Substitutions in an antibody Fv against a UBP-type domain-containing protein

Target, a UBP-type domain-containing protein: MRECPHAAELPRPEPTPLSETCPECAADGTHPVQLRLCLLCGHVGCCDSSAGQHATKHFKDTGHPVMRTFEPGEKWRWCFVDGSIV

Starting Fv: VH: EVQLVESGAEVKKPGSSVKVSCKASGDSFNILIISWVRQAPGQGLEWMGGINPTFDKTNYAQKFQGRVTITADESTSTAYMELSSLRSEDTAVYYCARIEYYDTGSSPISRGMDVWGQGTTVTVSS VL: QSALTQPASVSGSLGQSVTISCTGSSSDIGDYNSVSWYQQHPGKAPNLMIYDSNRASGVSNRFSGSKSGNTASLTISGLQAEDEADYYCSSSVNALGWVFGGGTKLTVL

Backbone model:
Amino acid sequence: MRECPHAAELPRPEPTPLSETCPECAADGTHPVQLRLCLLCGHVGCCDSSAGQHATKHFKDTGHPVMRTFEPGEKWRWCFVDGSIV
Amino acid sequence: EVQLVESGAEVKKPGSSVKVSCKASGDSFNILIISWVRQAPGQGLEWMGGINPTFDKTNYAQKFQGRVTITADESTSTAYMELSSLRSEDTAVYYCARIEYYDTGSSPISRGMDVWGQGTTVTVSS
Amino acid sequence: QSALTQPASVSGSLGQSVTISCTGSSSDIGDYNSVSWYQQHPGKAPNLMIYDSNRASGVSNRFSGSKSGNTASLTISGLQAEDEADYYCSSSVNALGWVFGGGTKLTVL
């Protein structure tokens, strides 16, 4: 995987997740299909297969550029700005 | 569903500039990345550059660096490509295309250029 | 010209299979590159057919894509007359950096 500038500037260690699941889904009464963790602030959101698409909405609202999977056994990070795995 | 509608055909003289517009209809422009691809008569596809409008982040193919400027106006859901210092070899059809990524399953994927404009013919002749 | 090399033309008979190759350097087709395939009929805009090993929405399962080493391949099985078109591969490492192959004209005999 290729290092992007946004990944190089992330906090180390990564932020503590702010919740165990997607709080926006809880508020909406919707089901998060899979979870994502914002690597800048610790927001936990849902993937785009979910009705709310809250991880993508978080990116749109905050500009925080990189998330990772928050699913057990998965090990990828995604940069919204570059549109790539990082 | 997103549709991309480009501005009309242009006839230009060498040394001038052309600005082609690409208007998105539908509700997904906010997360769309727009690319510009040209095709000279009888030739293949050539990527020129693209823009992520949310961050005003652009990138250009090295061949066009310095001559191409790509911009977007989110309020009108329109991207623009301007090519300057036109030469006869810039005669081509200019396409805009969207690139979208989705976070659906084990990892997000880029889906390539899944929606294309109808193409804008630019003819450069003296 | 293009960083990706495709044969200029391929042909196949109705009902047969053909494979179109797309070869690049390790930086153009490697572990990090996404490869996509486009079909273009005369006078029309290109249509996305394949992104990596996935078919675009509405694309027949007769189309498949694969990548091995520095070569991506588009395979079309059960050739039909409407498959006669130009085919382009493209690669990228991110959504703002693309290269296209030179294109392959498929003739259905």

All structures and binding outcomes here were predicted by computation, and none was measured in an experiment.

1. H:D103->P, in CDR-H3, ranked worse than the starting design, which remained the template, meaning the best design so far and the parent of each new variant. (H: and L: mark heavy- and light-chain residues, target residues have no prefix, and each chain is numbered sequentially.) Proline removed a negative charge and a backbone NH. Neither Fv could be placed reliably on the target, so no specific contact could be blamed.

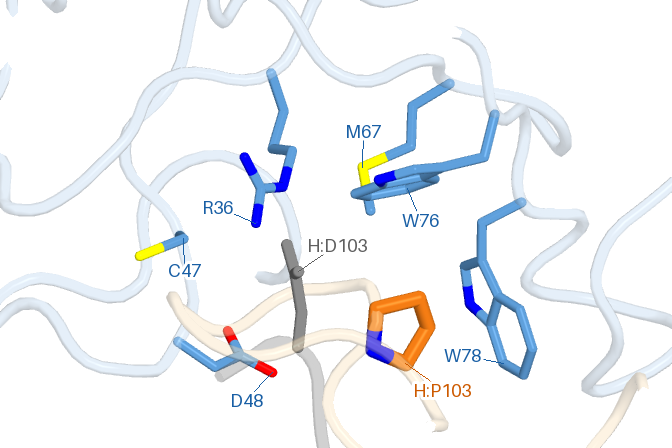
H:D103->P, with the old side chain in gray, the new one in orange, and target residues including R36, C47, D48 and M67 in blue. In every panel, a dashed line is a polar contact in that particular model; the discussion ignores those that don't recur across predictions.

2. With H:D103->Y, computed binding went down. A large, neutral aromatic side chain replaced the short acid, and the binding mode stayed uncertain.

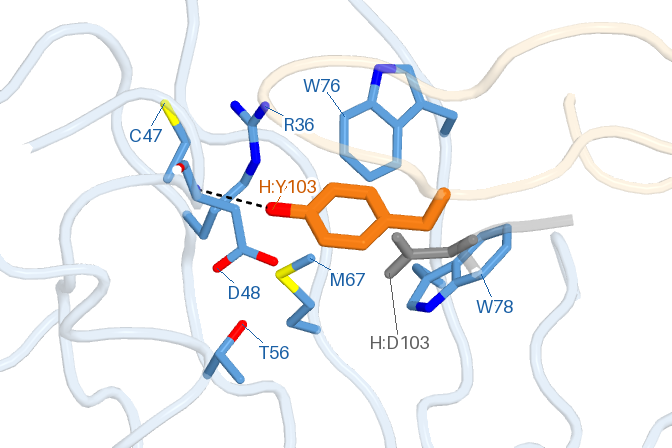
H:D103->Y with target residues including R36, D48 and M67, the old binder overlaid on the new pose.

3. H:Y101->M/H:P108->W was predicted to be harmful. It traded one CDR-H3 ring for a flexible thioether and a rigid proline for a bulky indole. Without a dependable model of the complex or either substitution alone, their effects could not be separated.

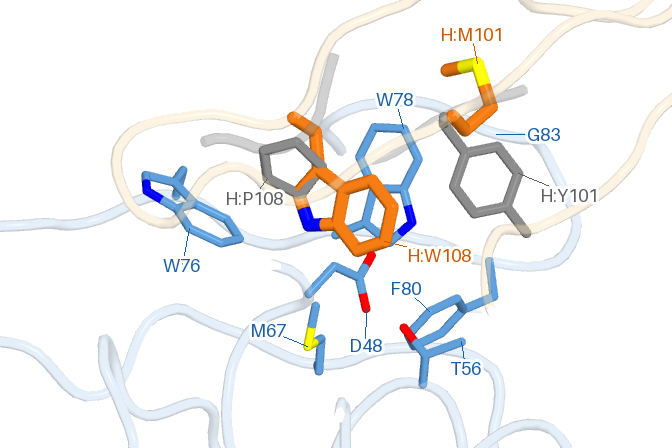
H:Y101->M/H:P108->W with target residues including M67, W76, W78 and F80.

4. H:D103->S was computed to be unfavorable. Serine kept the position small and polar, which suggested that polarity alone could not stand in for aspartate, although there were no trustworthy contacts to check this against.

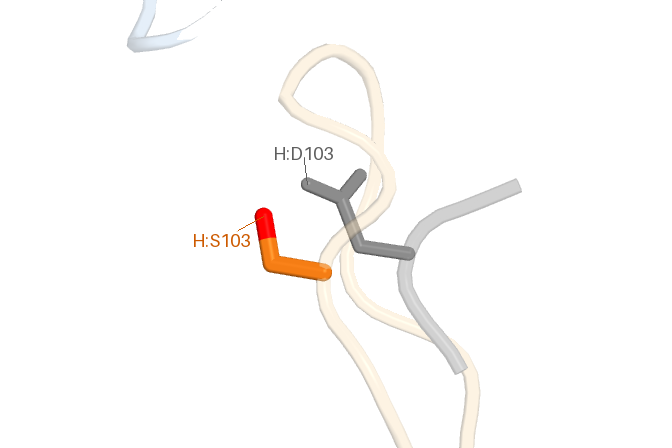
H:D103->S, with the old binder overlaid on the new pose and no target residue close enough to draw.

5. H:N52->D, in CDR-H2, ranked worse. The two side chains are nearly the same shape, so the added charge or the lost amide donor may have mattered. The orientation on the target was still unresolved.

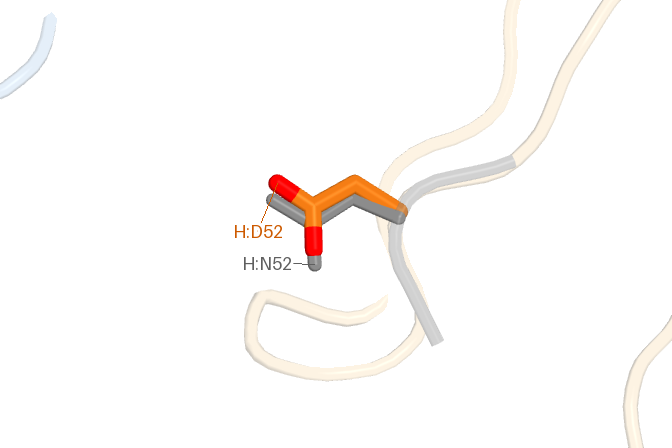
H:N52->D, with the old binder superimposed on the new pose and no target residue within drawing range.

6. Computed binding fell with H:D103->R, a charge reversal that also left the complex poorly defined. Rigid, aromatic, small polar and basic replacements had now all lost to aspartate, pointing to a preference for the acid itself.

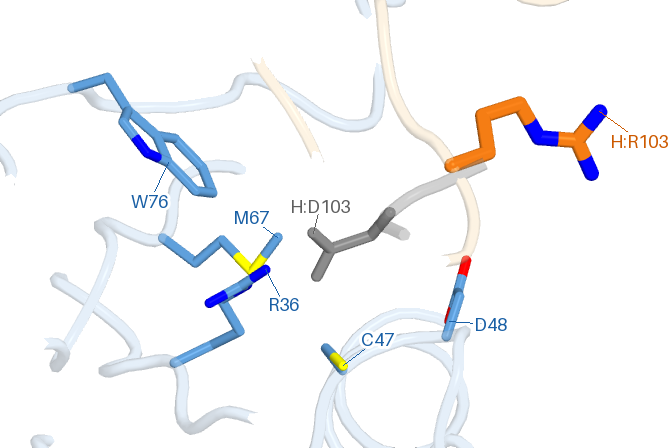
H:D103->R with target residues R36, C47, D48, M67 and W76.

7. H:Y102->F/H:D103->G was predicted to be harmful. The pair stripped a hydroxyl and a carboxylate from CDR-H3, and no reliable binding mode emerged. The result fit the other losses at H:D103, but a contribution from phenylalanine could not be excluded.

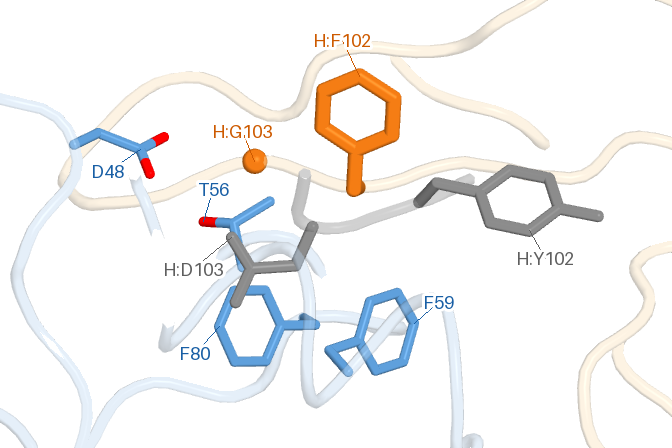
H:Y102->F/H:D103->G with target residues D48, T56, F59 and F80, the old binder overlaid on the new pose.

8. H:P108->Y/L:V93->R ranked worse. It exchanged a backbone constraint in CDR-H3 for an aromatic ring and added positive charge to CDR-L3. The placement was too uncertain to show which change cost more.

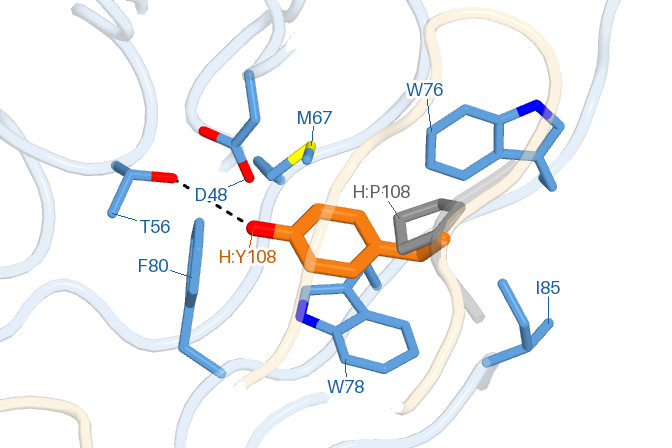
The H:P108->Y substitution with target residues including M67, W76, W78 and I85.

9. H:S106->R was predicted to be harmless, but it brought no gain and was not kept. A long cationic side chain at this CDR-H3 position did not settle the Fv on the target.

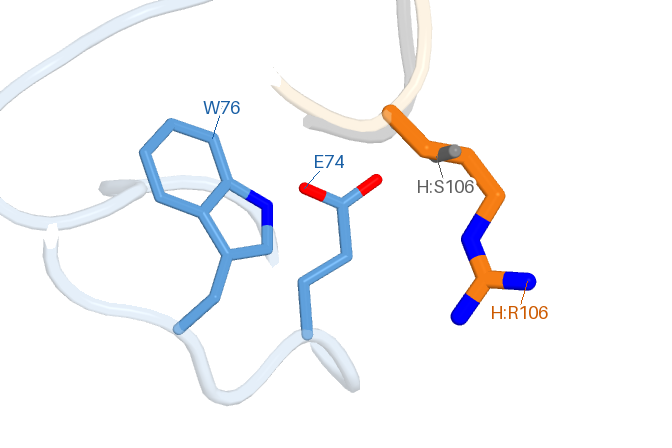
H:S106->R with target residues E74 and W76.

10. H:S106->N left computed binding about the same, and serine stayed. The binding mode was again unclear, but similar results for a small amide and a large cation suggested a tolerant position.

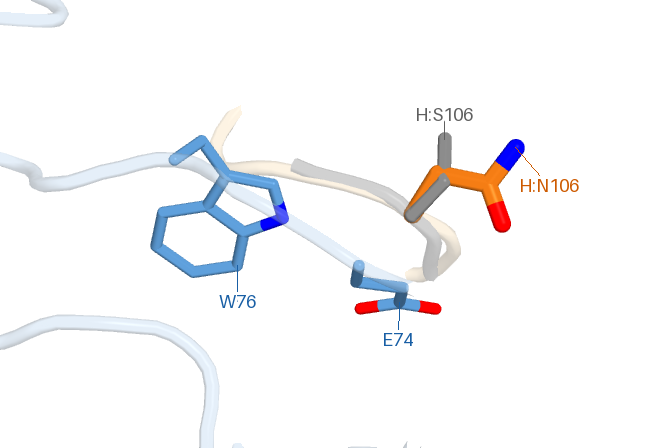
H:S106->N with target residues E74 and W76.

11. H:P108->Y/H:R111->F was computed to be unfavorable. It put two aromatic rings into CDR-H3 without producing a well-defined complex. Every variant that replaced H:P108 had ranked worse, hinting that the proline helped shape the loop, though each had carried a second substitution.

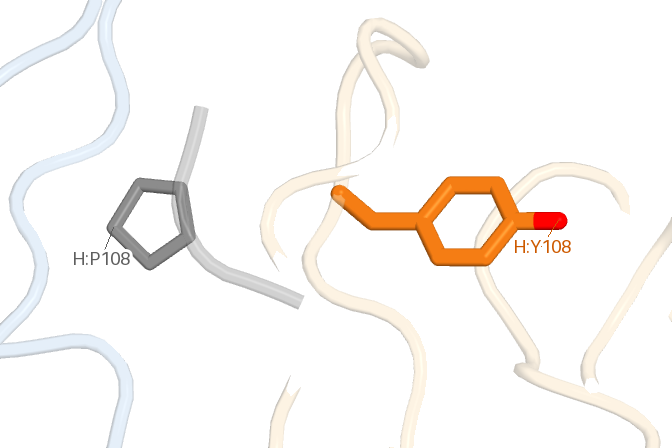
The H:P108->Y substitution, with the old binder overlaid on the new pose and no target residue near enough to show.

12. L:V93->Q ranked about level with the template, which was still the starting design. Swapping a branched hydrophobic side chain for a polar amide seemed acceptable in CDR-L3, but left the interface undetermined.

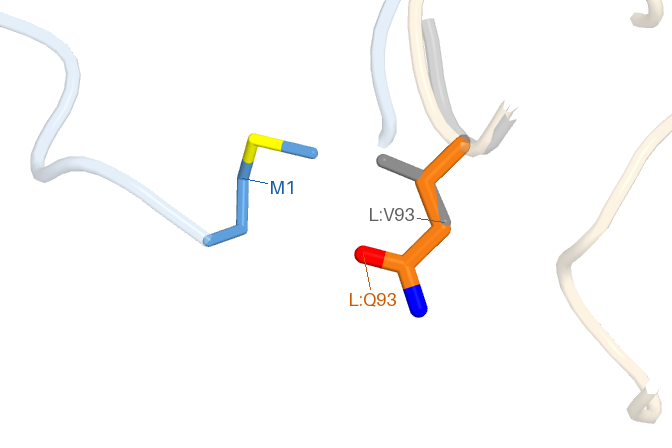
L:V93->Q with target residue M1, the old binder superimposed on the new pose.

13. H:N52->Y/H:S110->T was predicted to be helpful and became the template. The Fv now took up a credible position on the target, with H:Y52 of CDR-H2 resting against the loop residue V81. A tyrosine ring offers valine a broad nonpolar face that neither asparagine nor the aspartate of variant 5 can supply. H:T110 made no lasting target contact, though its branched side chain could have influenced the shape of CDR-H3. The tyrosine gave the more direct explanation, but neither substitution was tried alone.

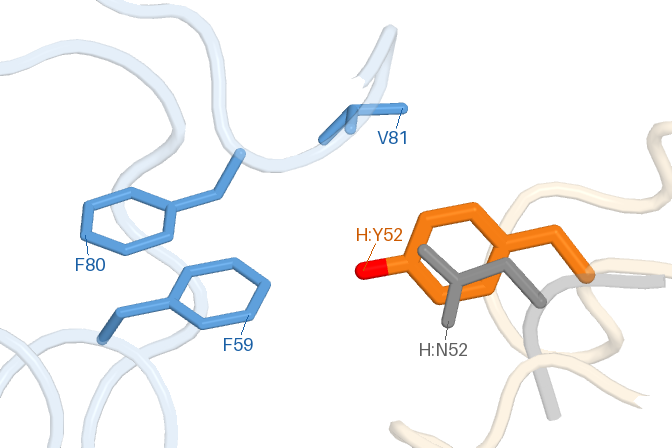
The H:N52->Y substitution with target residues F59, F80 and V81.

14. With H:R111->I, computed binding went up by a large margin, and this variant became the template. Neither the arginine nor the isoleucine touched the target consistently, so the contacts did not explain the gain. Removing a long, charged side chain may have made CDR-H3 easier to bury, or the beta-branched isoleucine may have favored a useful loop conformation. Phenylalanine had also removed this charge in variant 11, which ranked worse, but that was on another template and alongside the loss of H:P108.

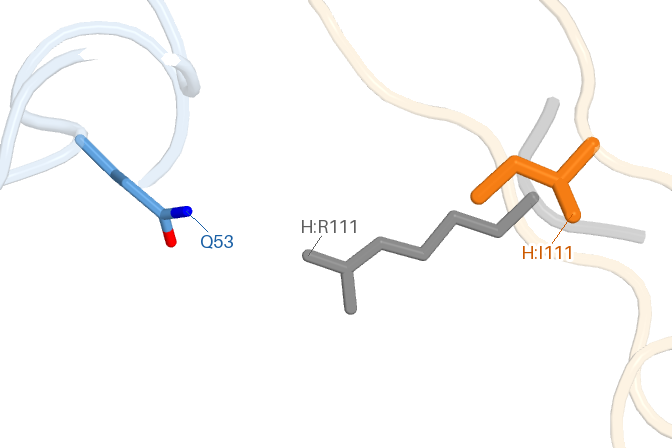
H:R111->I with target residue Q53.

15. H:I109->P ranked better and was carried forward as the new template. The isoleucine had made no persistent contact, whereas the proline lay against W76 and W78, two strand residues of the target. Proline rings fit well on aromatic faces, and the restricted backbone may also have helped organize CDR-H3. Nearby contacts shifted too: H:P108 met I85, H:I111 reached W78, and the H:T104 backbone exchanged its hydrogen bond to R36 for one to S49. H:Y102 lost both its packing against D48 and its hydrogen bond to that residue's backbone. The new contacts, mostly nonpolar, apparently outweighed those losses.

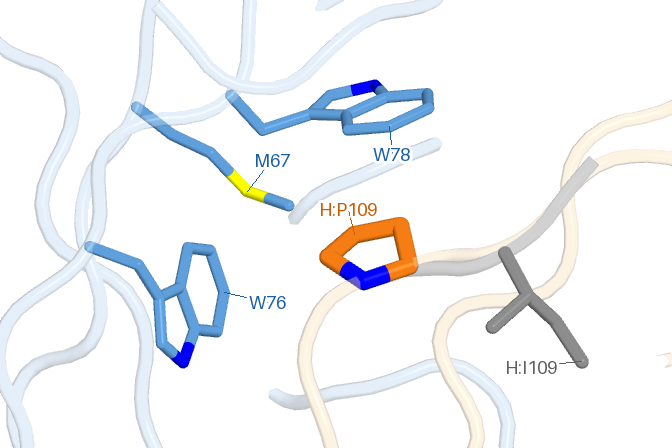
H:I109->P with target residues M67, W76 and W78.

16. H:Y101->P was computed to be unfavorable, so the template kept its tyrosine. That side chain had lain across W78, F80 and G83, and the residue had hydrogen-bonded to the F80 backbone. Proline retained only the W78 contact, and a new one between H:I111 and G83 evidently did not compensate. The position seemed to need tyrosine's reach and hydrogen bonding, a reading consistent with the methionine in variant 3, although that had been a double substitution.

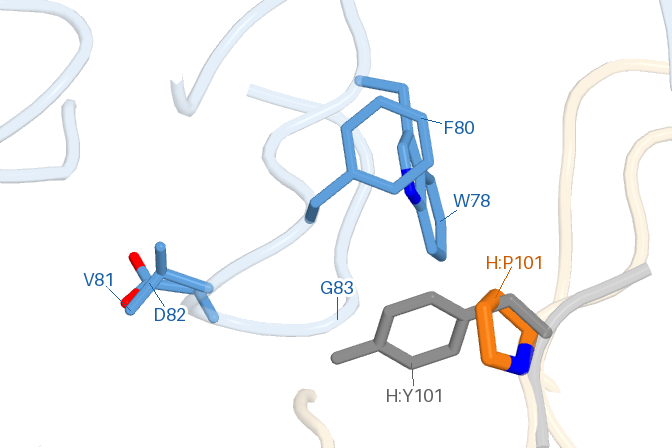
H:Y101->P with target residues W78, F80, V81, D82 and G83.

17. H:G112->A made no appreciable difference to computed binding and was not adopted. Neither residue engaged the target steadily, and this part of CDR-H3 appeared to have room for a methyl group without benefiting from it.

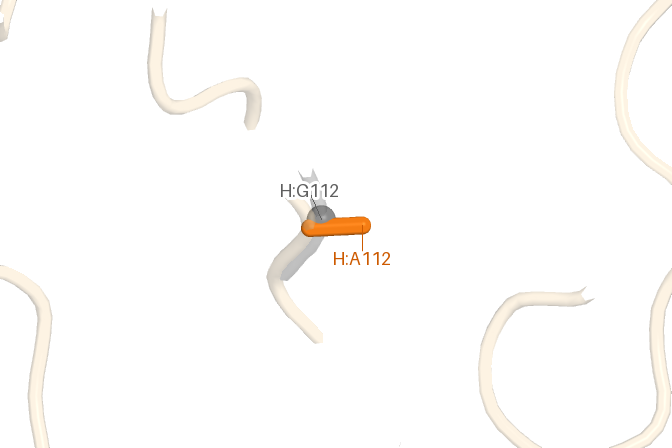
H:G112->A, with no target residue close enough to draw.

The best design overall was variant 15, carrying H:N52->Y/H:I109->P/H:S110->T/H:R111->I with an unchanged light chain. It ranked far better than the start, and its interface was predicted with confidence.

Final Fv: VH: EVQLVESGAEVKKPGSSVKVSCKASGDSFNILIISWVRQAPGQGLEWMGGIYPTFDKTNYAQKFQGRVTITADESTSTAYMELSSLRSEDTAVYYCARIEYYDTGSSPPTIGMDVWGQGTTVTVSS VL: QSALTQPASVSGSLGQSVTISCTGSSSDIGDYNSVSWYQQHPGKAPNLMIYDSNRASGVSNRFSGSKSGNTASLTISGLQAEDEADYYCSSSVNALGWVFGGGTKLTVL

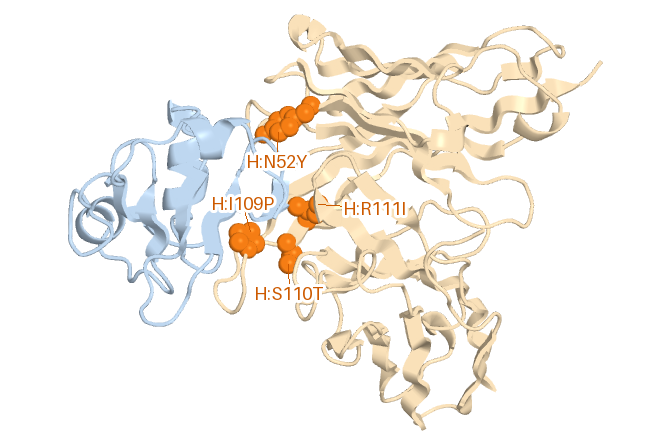
The whole final complex, with the target in pale blue, the binder in pale orange, and the side chains that differ from the start as orange spheres.

Taken together, the predictions favored a binder that covered the target's nonpolar strand residues with rings and compact hydrophobic side chains. CDR-H3 did most of this: H:P108 sat on W76 and I85, H:P109 on W76 and W78, and H:I111 on W78, while H:Y101 spanned W78, F80 and G83 and bonded to the F80 backbone. A second patch suited the aromatic residues of CDR-H2, with H:Y52 on V81 and H:F55 on both V81 and F59. Further packing came from H:I31 against K60 and L:Y32 against M1 and I85.

Among the polar positions, the clearest predicted preference was for aspartate at H:103. In the final model it formed a salt bridge with R36, fitted against C47, D48 and M67, and hydrogen-bonded to D48 through its backbone, which may explain why every replacement in the starting design ranked worse. H:K57 leaned on V81 and supplied a positive charge for D82. The backbones of H:T104, H:G105 and L:A95 bonded to S49, Q34 and D82 respectively, so loop geometry may matter more than side-chain identity at those three untested positions.

The predictions argued against replacing H:D103 or H:Y101, putting an acid at H:52 and, less certainly, putting a bulky aromatic at H:108. They strongly favored isoleucine over arginine at H:111, even before that position had a steady contact with the target.